The target was a bacterial ChrR-like cupin domain-containing protein.

Target sequence: MDQEKIEALIKDFENRPIIPTVGASDTLLLEENDLPWLMSPDGSQTQLLQVDLNQGLWVVKNRFMPGFAIDKHYHTGSVFAVTLKGEWYYKEYPDEVNKPGSYLFEPAGSVHTLMVPEGQKEPTEVWFAIYGANINMDAEGNITAVLDAHSVLDGYTKYCDAMGEDCSKLIVNGEQPYKK

Starting binder sequence: VTEAEFKLFKSMSRAYRAANGDPEKMAAALERLKAQNPDLAPFVLGAMFMQAWFTDMQDRFEGKNQ

A model of the two together, with the target as the first chain:
């Protein structure tokens, strides 16, 4: 294939539309301190980075103190995690310790208890991308909380408004409410 | 939990319900709680607010807030 044919093929490929191309926005960058850290009643901290309300995606960073443990909850969708600082593991898999740079995939239907080693000197920090919901239940199986893209957006923005924190850089995608 | 902390949490819960999702009412209530408790650490106030938010969610699932 001669050079003119190769260049023609490249140009044809470059002119093809990328699907989807309509409504593409600029790249968005968040610096570490651009968004506030919410304090949860369990002693963990959350920085909400992004939600996509159509996809049911919520992207957070969480901080957990040494010795922290989260009660079990049910994941309705997949969870993707990258450890940024410190260590953590699931109580159910104590030999599989996440460290800075570790990637973890949780399939839909997972139930786990997150543990942070008591002996470490700094908080554990983890980036999570979560599809669907985390469902909290009591010992009788009654639902006590549903944390998904919608409820996390509601809680985080209400926290920011109430505390006088600026969350204007929060990335919100897919908010297209039904219009009668 | 001290008696003072429990009283503050009850005050936060009442303020949260009374604001009924109005951010201006909630912010005003939080300013009053801060003024009444000048030594309160900001993270404690935030944690009590989030506890009220979680309690409201739980009440909706249990049908207590109809």
């Amino acid at each position: 294939m001669d050079q003119e044919k190769i260049e023609a093929l490249i140009k044809d490929f470059e002119n093809r539309p990328i699907i989807p191309t309509v409504g593409a926005s600029d790249t968005l960058l968040l610096e570490e301190n651009d968004l506030p850290w919410l304090m949860s009643p369990d002693g963990s901290q959350t920085q909400l980075l992004q939600v996509d309300l159509n996809q049911g995606l919520w992207v957070v960073k969480n901080r957990f103190m040494p010795g922290f443990a989260i009660d079990k909850h049910y994941h309705t969708g997949s969870v993707f995690a990258v450890t940024l600082k410190g260590e953590w593991y699931y109580k159910e898999y104590p030999d599989e310790v996440n460290k800075p740079g570790s990637y973890l995939f949780e399939p839909a239907g997972s139930v786990h208890t997150l543990m942070v080693p008591e002996g470490q000197k700094e908080p554990t920090e983890v980036w999570f991308a979560i599809y669907g919901a985390n469902i909290n239940m009591d010992a009788e199986g009654n639902i006590t909380a549903v944390l998904d893209a919608h409820s996390v957006l509601d809680g985080y923005t209400k926290y920011c408004d109430a505390m006088g924190e600026d969350c204007s850089k929060l990335i919100v995608n897919g908010e297209q409410p039904y219009k009668k | 939990v001290t008696e003072a902390e429990f009283k503050l949490f009850k005050s936060m819960s009442r303020a949260y319900r009374a604001a009924n999702g109005d951010p201006e009412k909630m912010a005003a209530a939080l300013e009053r709680l801060k003024a009444q408790n000048p030594d309160l650490a900001p993270f404690v106030l935030g944690a009590m607010f989030m506890q009220a938010w979680f309690t409201d969610m739980q009440d909706r699932f249990e049908g207590k807030n109809q």

All structures and binding outcomes described here were predicted by computation, and none was measured.

## Mutant 1: A27N+F61Y

In the starting binder, A27 on helix 2 grazed target D161, while F61 on helix 3 lay against target I143, A145 and V146. The pair of substitutions was strongly disfavored by the calculation. The mutant could not be placed reliably on the target. A tyrosine hydroxyl may suit that nonpolar patch poorly, but its effect could not be separated from that of A27N.

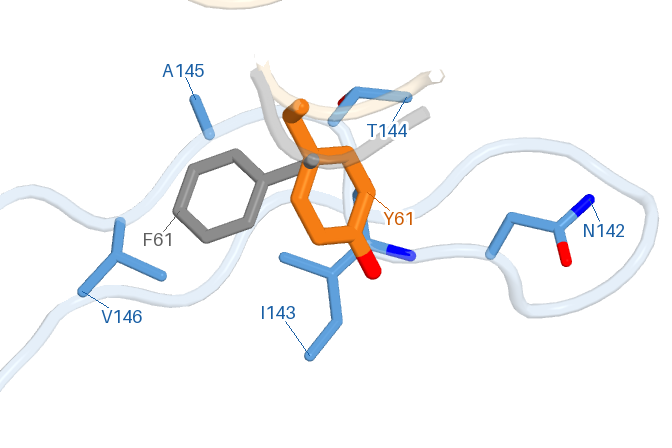
F61Y overlaid on the earlier pose near target I143, A145 and V146, with the old side chain gray, the new one orange and target residues blue. Each close-up shows one of several predicted models, with close polar atoms joined by dashes; the text follows the consensus of the predictions, so the two can differ.

## Mutant 2: S13G

Binder S13, on helix 1, had no consistent contact with the target. Glycine here was predicted to weaken binding greatly, and no dependable binding mode emerged. Glycine makes the backbone more flexible, so it may have destabilized the helix.

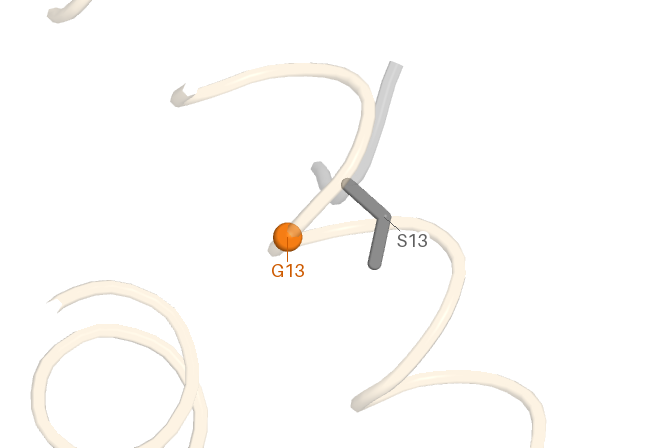
S13G, with no target residue near enough to draw.

## Mutant 3: F6I

F6, also on binder helix 1, likewise lacked a steady partner on the target. The calculation strongly disfavored isoleucine, and the starting sequence remained the best design so far. The mutant's placement was uncertain, and the contacts did not explain the loss.

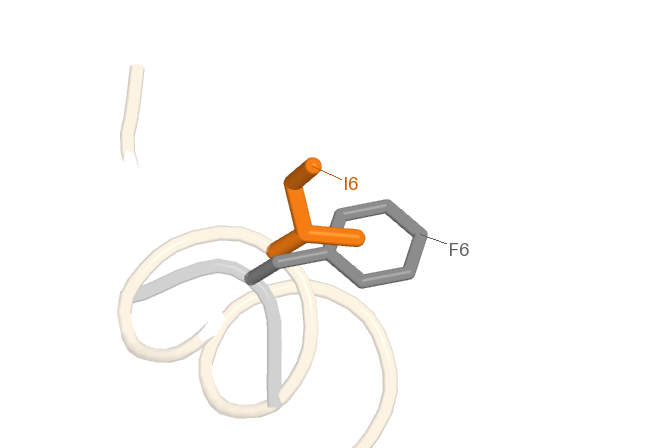
F6I overlaid on the earlier pose, with no target residue in drawing range.

## Mutant 4: F61I

This substitution replaced only the binder ring that rested on target I143, A145 and V146. It was predicted to strengthen binding, and F61I was carried forward. I61 kept target I143 and A145 but gave up V146. A compact, branched hydrocarbon may fit this patch better than an aromatic ring, even while touching less of it.

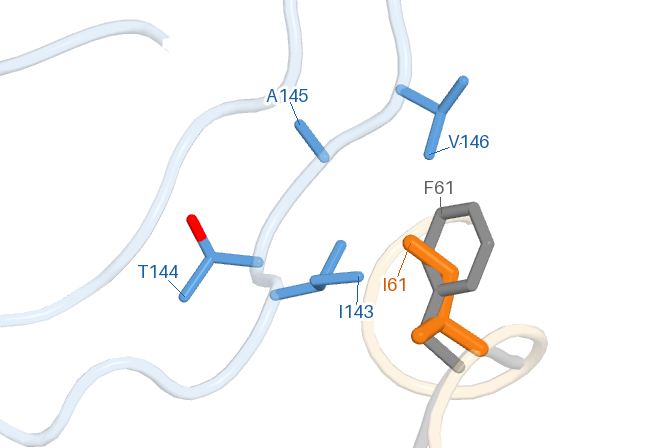
F61I beside target I143, T144, A145 and V146.

## Mutant 5: S13G

S13G was tested again, now alongside I61, in a binder whose S13 still made no lasting target contact. Once more it was strongly disfavored and was dropped. The complex could not be modelled with confidence, suggesting that the change on helix 3 did not offset a looser helix 1.

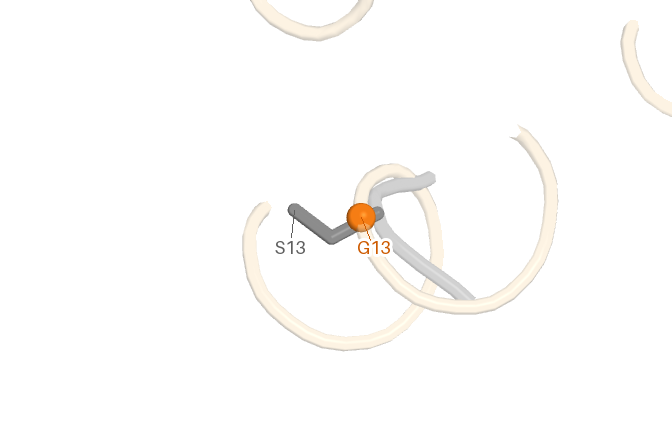
S13G superimposed on the earlier pose, with no target residue close enough to show.

## Mutant 6: K34R+F54N

Binder K34 on helix 2 only brushed target M163, whereas F54 on helix 3 sat against target P41, A145 and L147. A large loss of binding was predicted, and neither substitution was kept. No reliable arrangement of the two chains was found. Putting a small polar amide on a hydrophobic patch seemed the likelier cause, although neither change was tested alone.

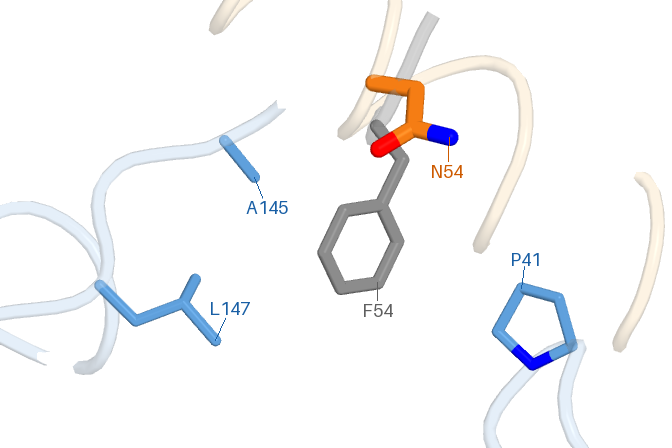
F54N overlaid on the earlier pose beside target P41, A145 and L147.

## Mutant 7: F6I

F6I was repeated in the binder carrying I61, where F6 still had no regular target partner. The calculation again came out heavily against it, leaving the F61I mutant as the best design so far. There was no trustworthy pose from which to read a cause. In this background, the ring may have helped support the binder's own structure.

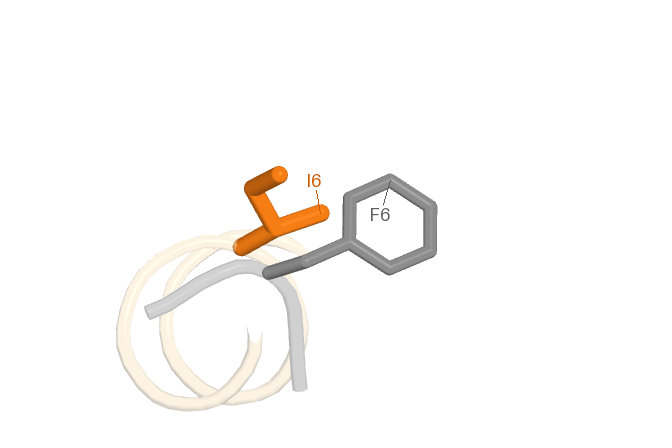
F6I superimposed on the earlier pose, with no target residue near enough to appear.

## Mutant 8: L45E+E62Q

Both positions lay on binder helix 3, where L45 leaned on target M163 and E62 had no stable contact. Together the substitutions were predicted to strengthen binding greatly, and both joined F61I in the best design so far.

E45 only skimmed target M163, while Q62 formed a hydrogen bond to the backbone of target I143. The binder also shifted: its V1 now met target R63 and P123, and its F6 met target M65. Contacts from binder L30 to target A162 and from binder A47 to target M39 fell away. Unlike a glutamate carboxylate, a glutamine amide can donate a hydrogen bond, which may have helped anchor the end of the helix. The gain, however, could be credited only to the pair.

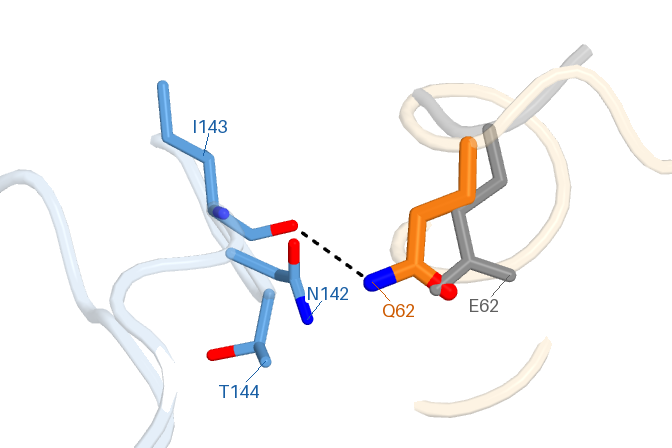
E62Q beside target N142, I143 and T144.

## Mutant 9: G46Q+A47P

On binder helix 3, G46 lightly touched target M39, Y159 and M163, and A47 grazed target M39, S40 and P41. This mutant was strongly disfavored by the calculation and was set aside. It had no well-defined position on the target. Proline lacks the backbone NH needed for helical hydrogen bonding, and glutamine adds bulk where there was no side chain, so either could have been responsible.

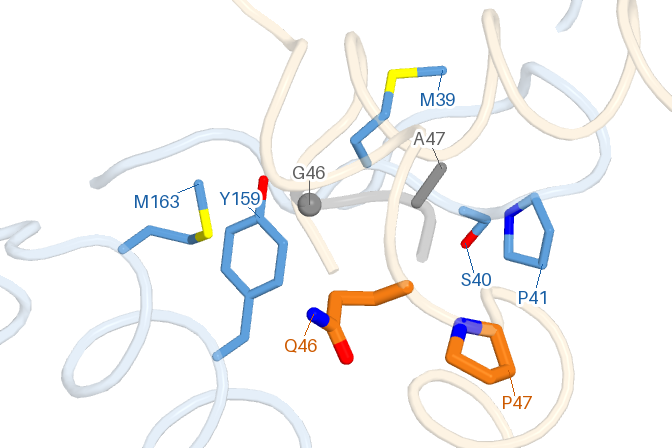
G46Q+A47P overlaid on the earlier pose near target M39, S40, P41, Y159 and M163.

## Mutant 10: R17N+W53H

Binder R17 on helix 1 was hydrogen-bonded to the backbone of target G67. Binder W53 on helix 3 covered target L147, S151 and G155 and made a hydrogen bond to target D154. Predicted binding was essentially unchanged, and the pair was not adopted.

N17 preserved the backbone bond, but the smaller H53 retained only target G155. Binder F54 also lost target A145 and L147, and binder M57 lost target V146. The contacts did not explain why these losses cost so little.

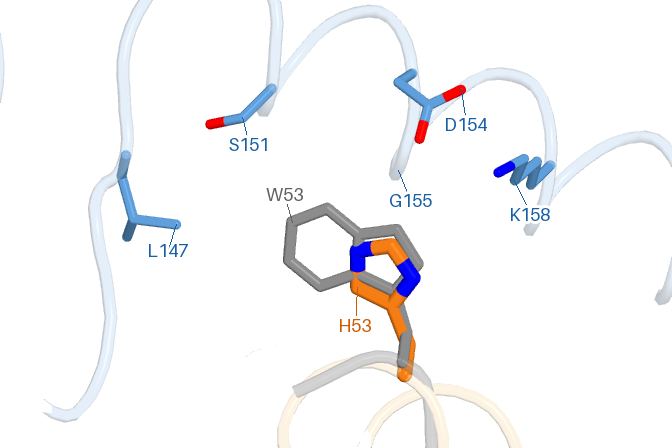
W53H beside target L147, S151, D154, G155 and K158.

## Mutant 11: K10T

K10 on binder helix 1 lay along target loop residues M65 and P66. The calculation was indifferent to threonine, so lysine stayed. The shorter T10 made only glancing contact with the same residues, which suggested that close packing here contributed little.

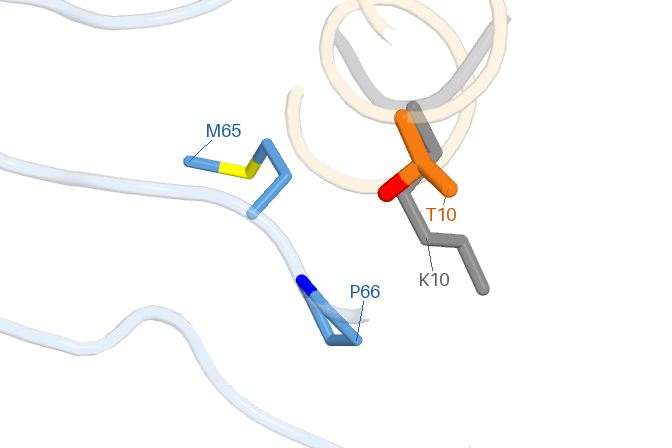
K10T beside target M65 and P66.

## Mutant 12: F43Y

Binder F43, on helix 3, rested against target M39. Tyrosine was neither favored nor disfavored, and the best design so far stood. Y43 kept the methionine contact, probably because the ring was preserved and there was room for the hydroxyl.

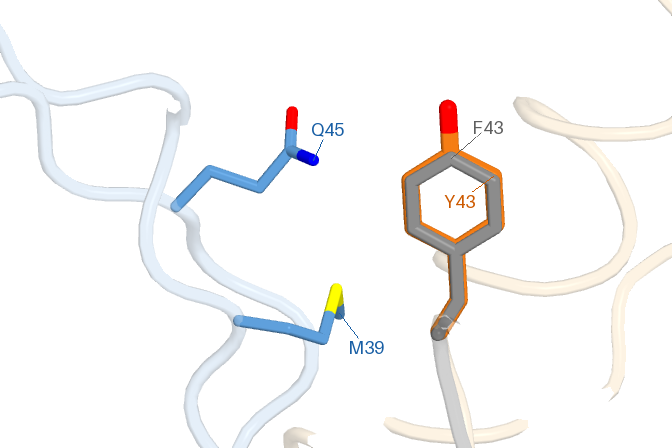
F43Y near target M39 and Q45.

## Mutant 13: F6I

F6I was now made in the binder carrying L45E+F61I+E62Q, whose F6 contacted target M65, P66, K121, E122 and P123. The substitution was favored by the calculation and became part of the best design so far.

I6 held on to target M65 and P123. Binder F9 gained contact with target G43, binder K10 formed a salt bridge with target E118, and binder N20 made a hydrogen bond to the backbone of target A139. In exchange, binder K10, M12 and R17 lost their respective contacts with target P66, P41 and G67. With position 6 now in the interface, a smaller hydrophobic residue may have let helix 1 settle more comfortably. A substitution that had twice been strongly disfavored thus had the opposite effect in a different background.

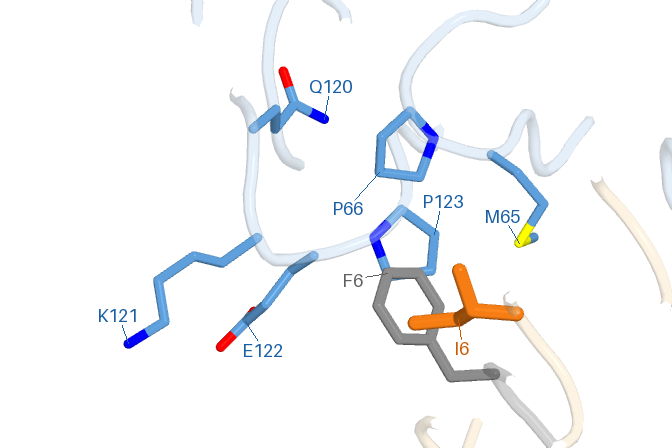
F6I among target M65, P66, K121, E122 and P123.

## Mutant 14: A47I+Q58L

On binder helix 3, A47 sat just within reach of target M39, S40 and P41, and Q58 lay against target T144. The mutant was predicted to bind far more weakly and was discarded.

I47 pressed against target M39 and P41, and L58 still met target T144. Binder M12 and M50 gained target P41, while binder F9, K10 and M12 lost target G43, M65 and M39, respectively. Extra bulk at position 47 may have displaced helix 1, though removing the polar amide at position 58 could also have mattered.

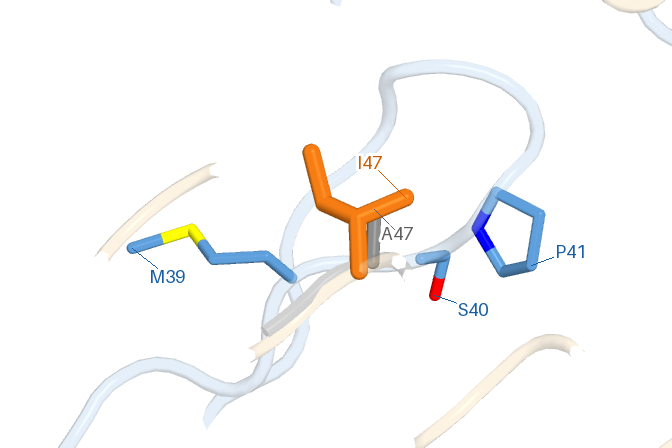
A47I beside target M39, S40 and P41.

## Mutant 15: I6M

Binder I6 was in contact with target M65 and P123. Methionine left predicted binding about level, so isoleucine was retained. M6 kept both partners and added target P66. Binder V1 reached target M65, binder R17 bonded to the backbone of target A69, and binder K10 traded its salt bridge with target E118 for contact with P66. These changes may have balanced out, with either aliphatic side chain suiting the site.

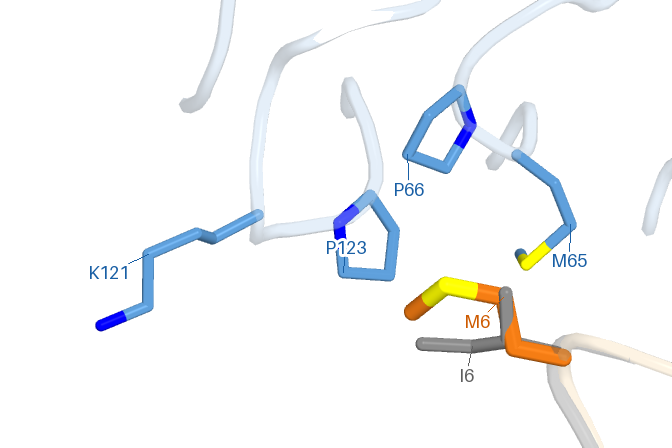
I6M among target M65, P66, K121 and P123.

## The final design and the target's preferences

The best design overall carried F6I+L45E+F61I+E62Q. It was predicted to bind far more strongly than the starting binder, and its interface was modelled with confidence.

Final binder sequence: VTEAEIKLFKSMSRAYRAANGDPEKMAAALERLKAQNPDLAPFVEGAMFMQAWFTDMQDRIQGKNQ

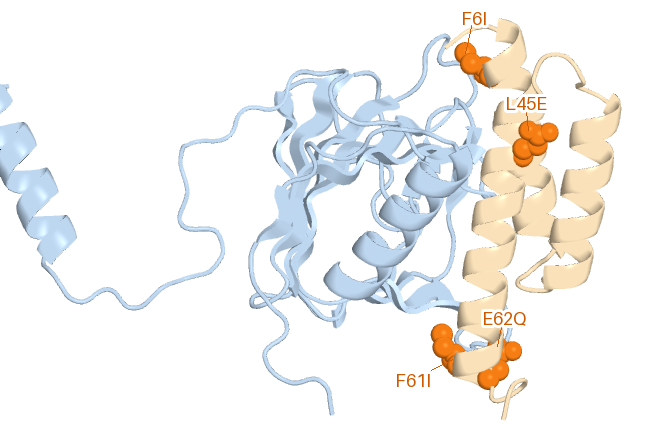
The whole final complex, with the target pale blue, the binder pale orange and side chains that differ from the start as orange spheres.

The predictions favored a largely hydrophobic face on binder helix 3. F49 and M50 met the target helix around Y159, W53 lay over target L147 and G155, and F54 bridged target P41, A145 and L147. Binder M57 and I61 extended this face along target I143 to V146, with isoleucine preferred to phenylalanine at position 61. Q62, bonded to the target backbone, was favored together with E45.

Binder helix 1 supplied a second surface. F9, M12 and Y16 covered the target stretch from M39 to Q45, while binder K10, S13 and the nearby N20 added polar links. Once position 6 lay against target M65 and P123, the predictions favored isoleucine over phenylalanine there, and methionine did about as well as isoleucine. K10T, F43Y and R17N+W53H were tolerated without benefit.

The calculation argued against glycine at binder position 13, and against removing the F6 ring while it lay outside the interface. It also disfavored A27N+F61Y, K34R+F54N, G46Q+A47P and A47I+Q58L. With the caution due to paired changes, the predictions therefore favored intact helices, small residues at binder positions 46 and 47, and nonpolar side chains at 54 and 61.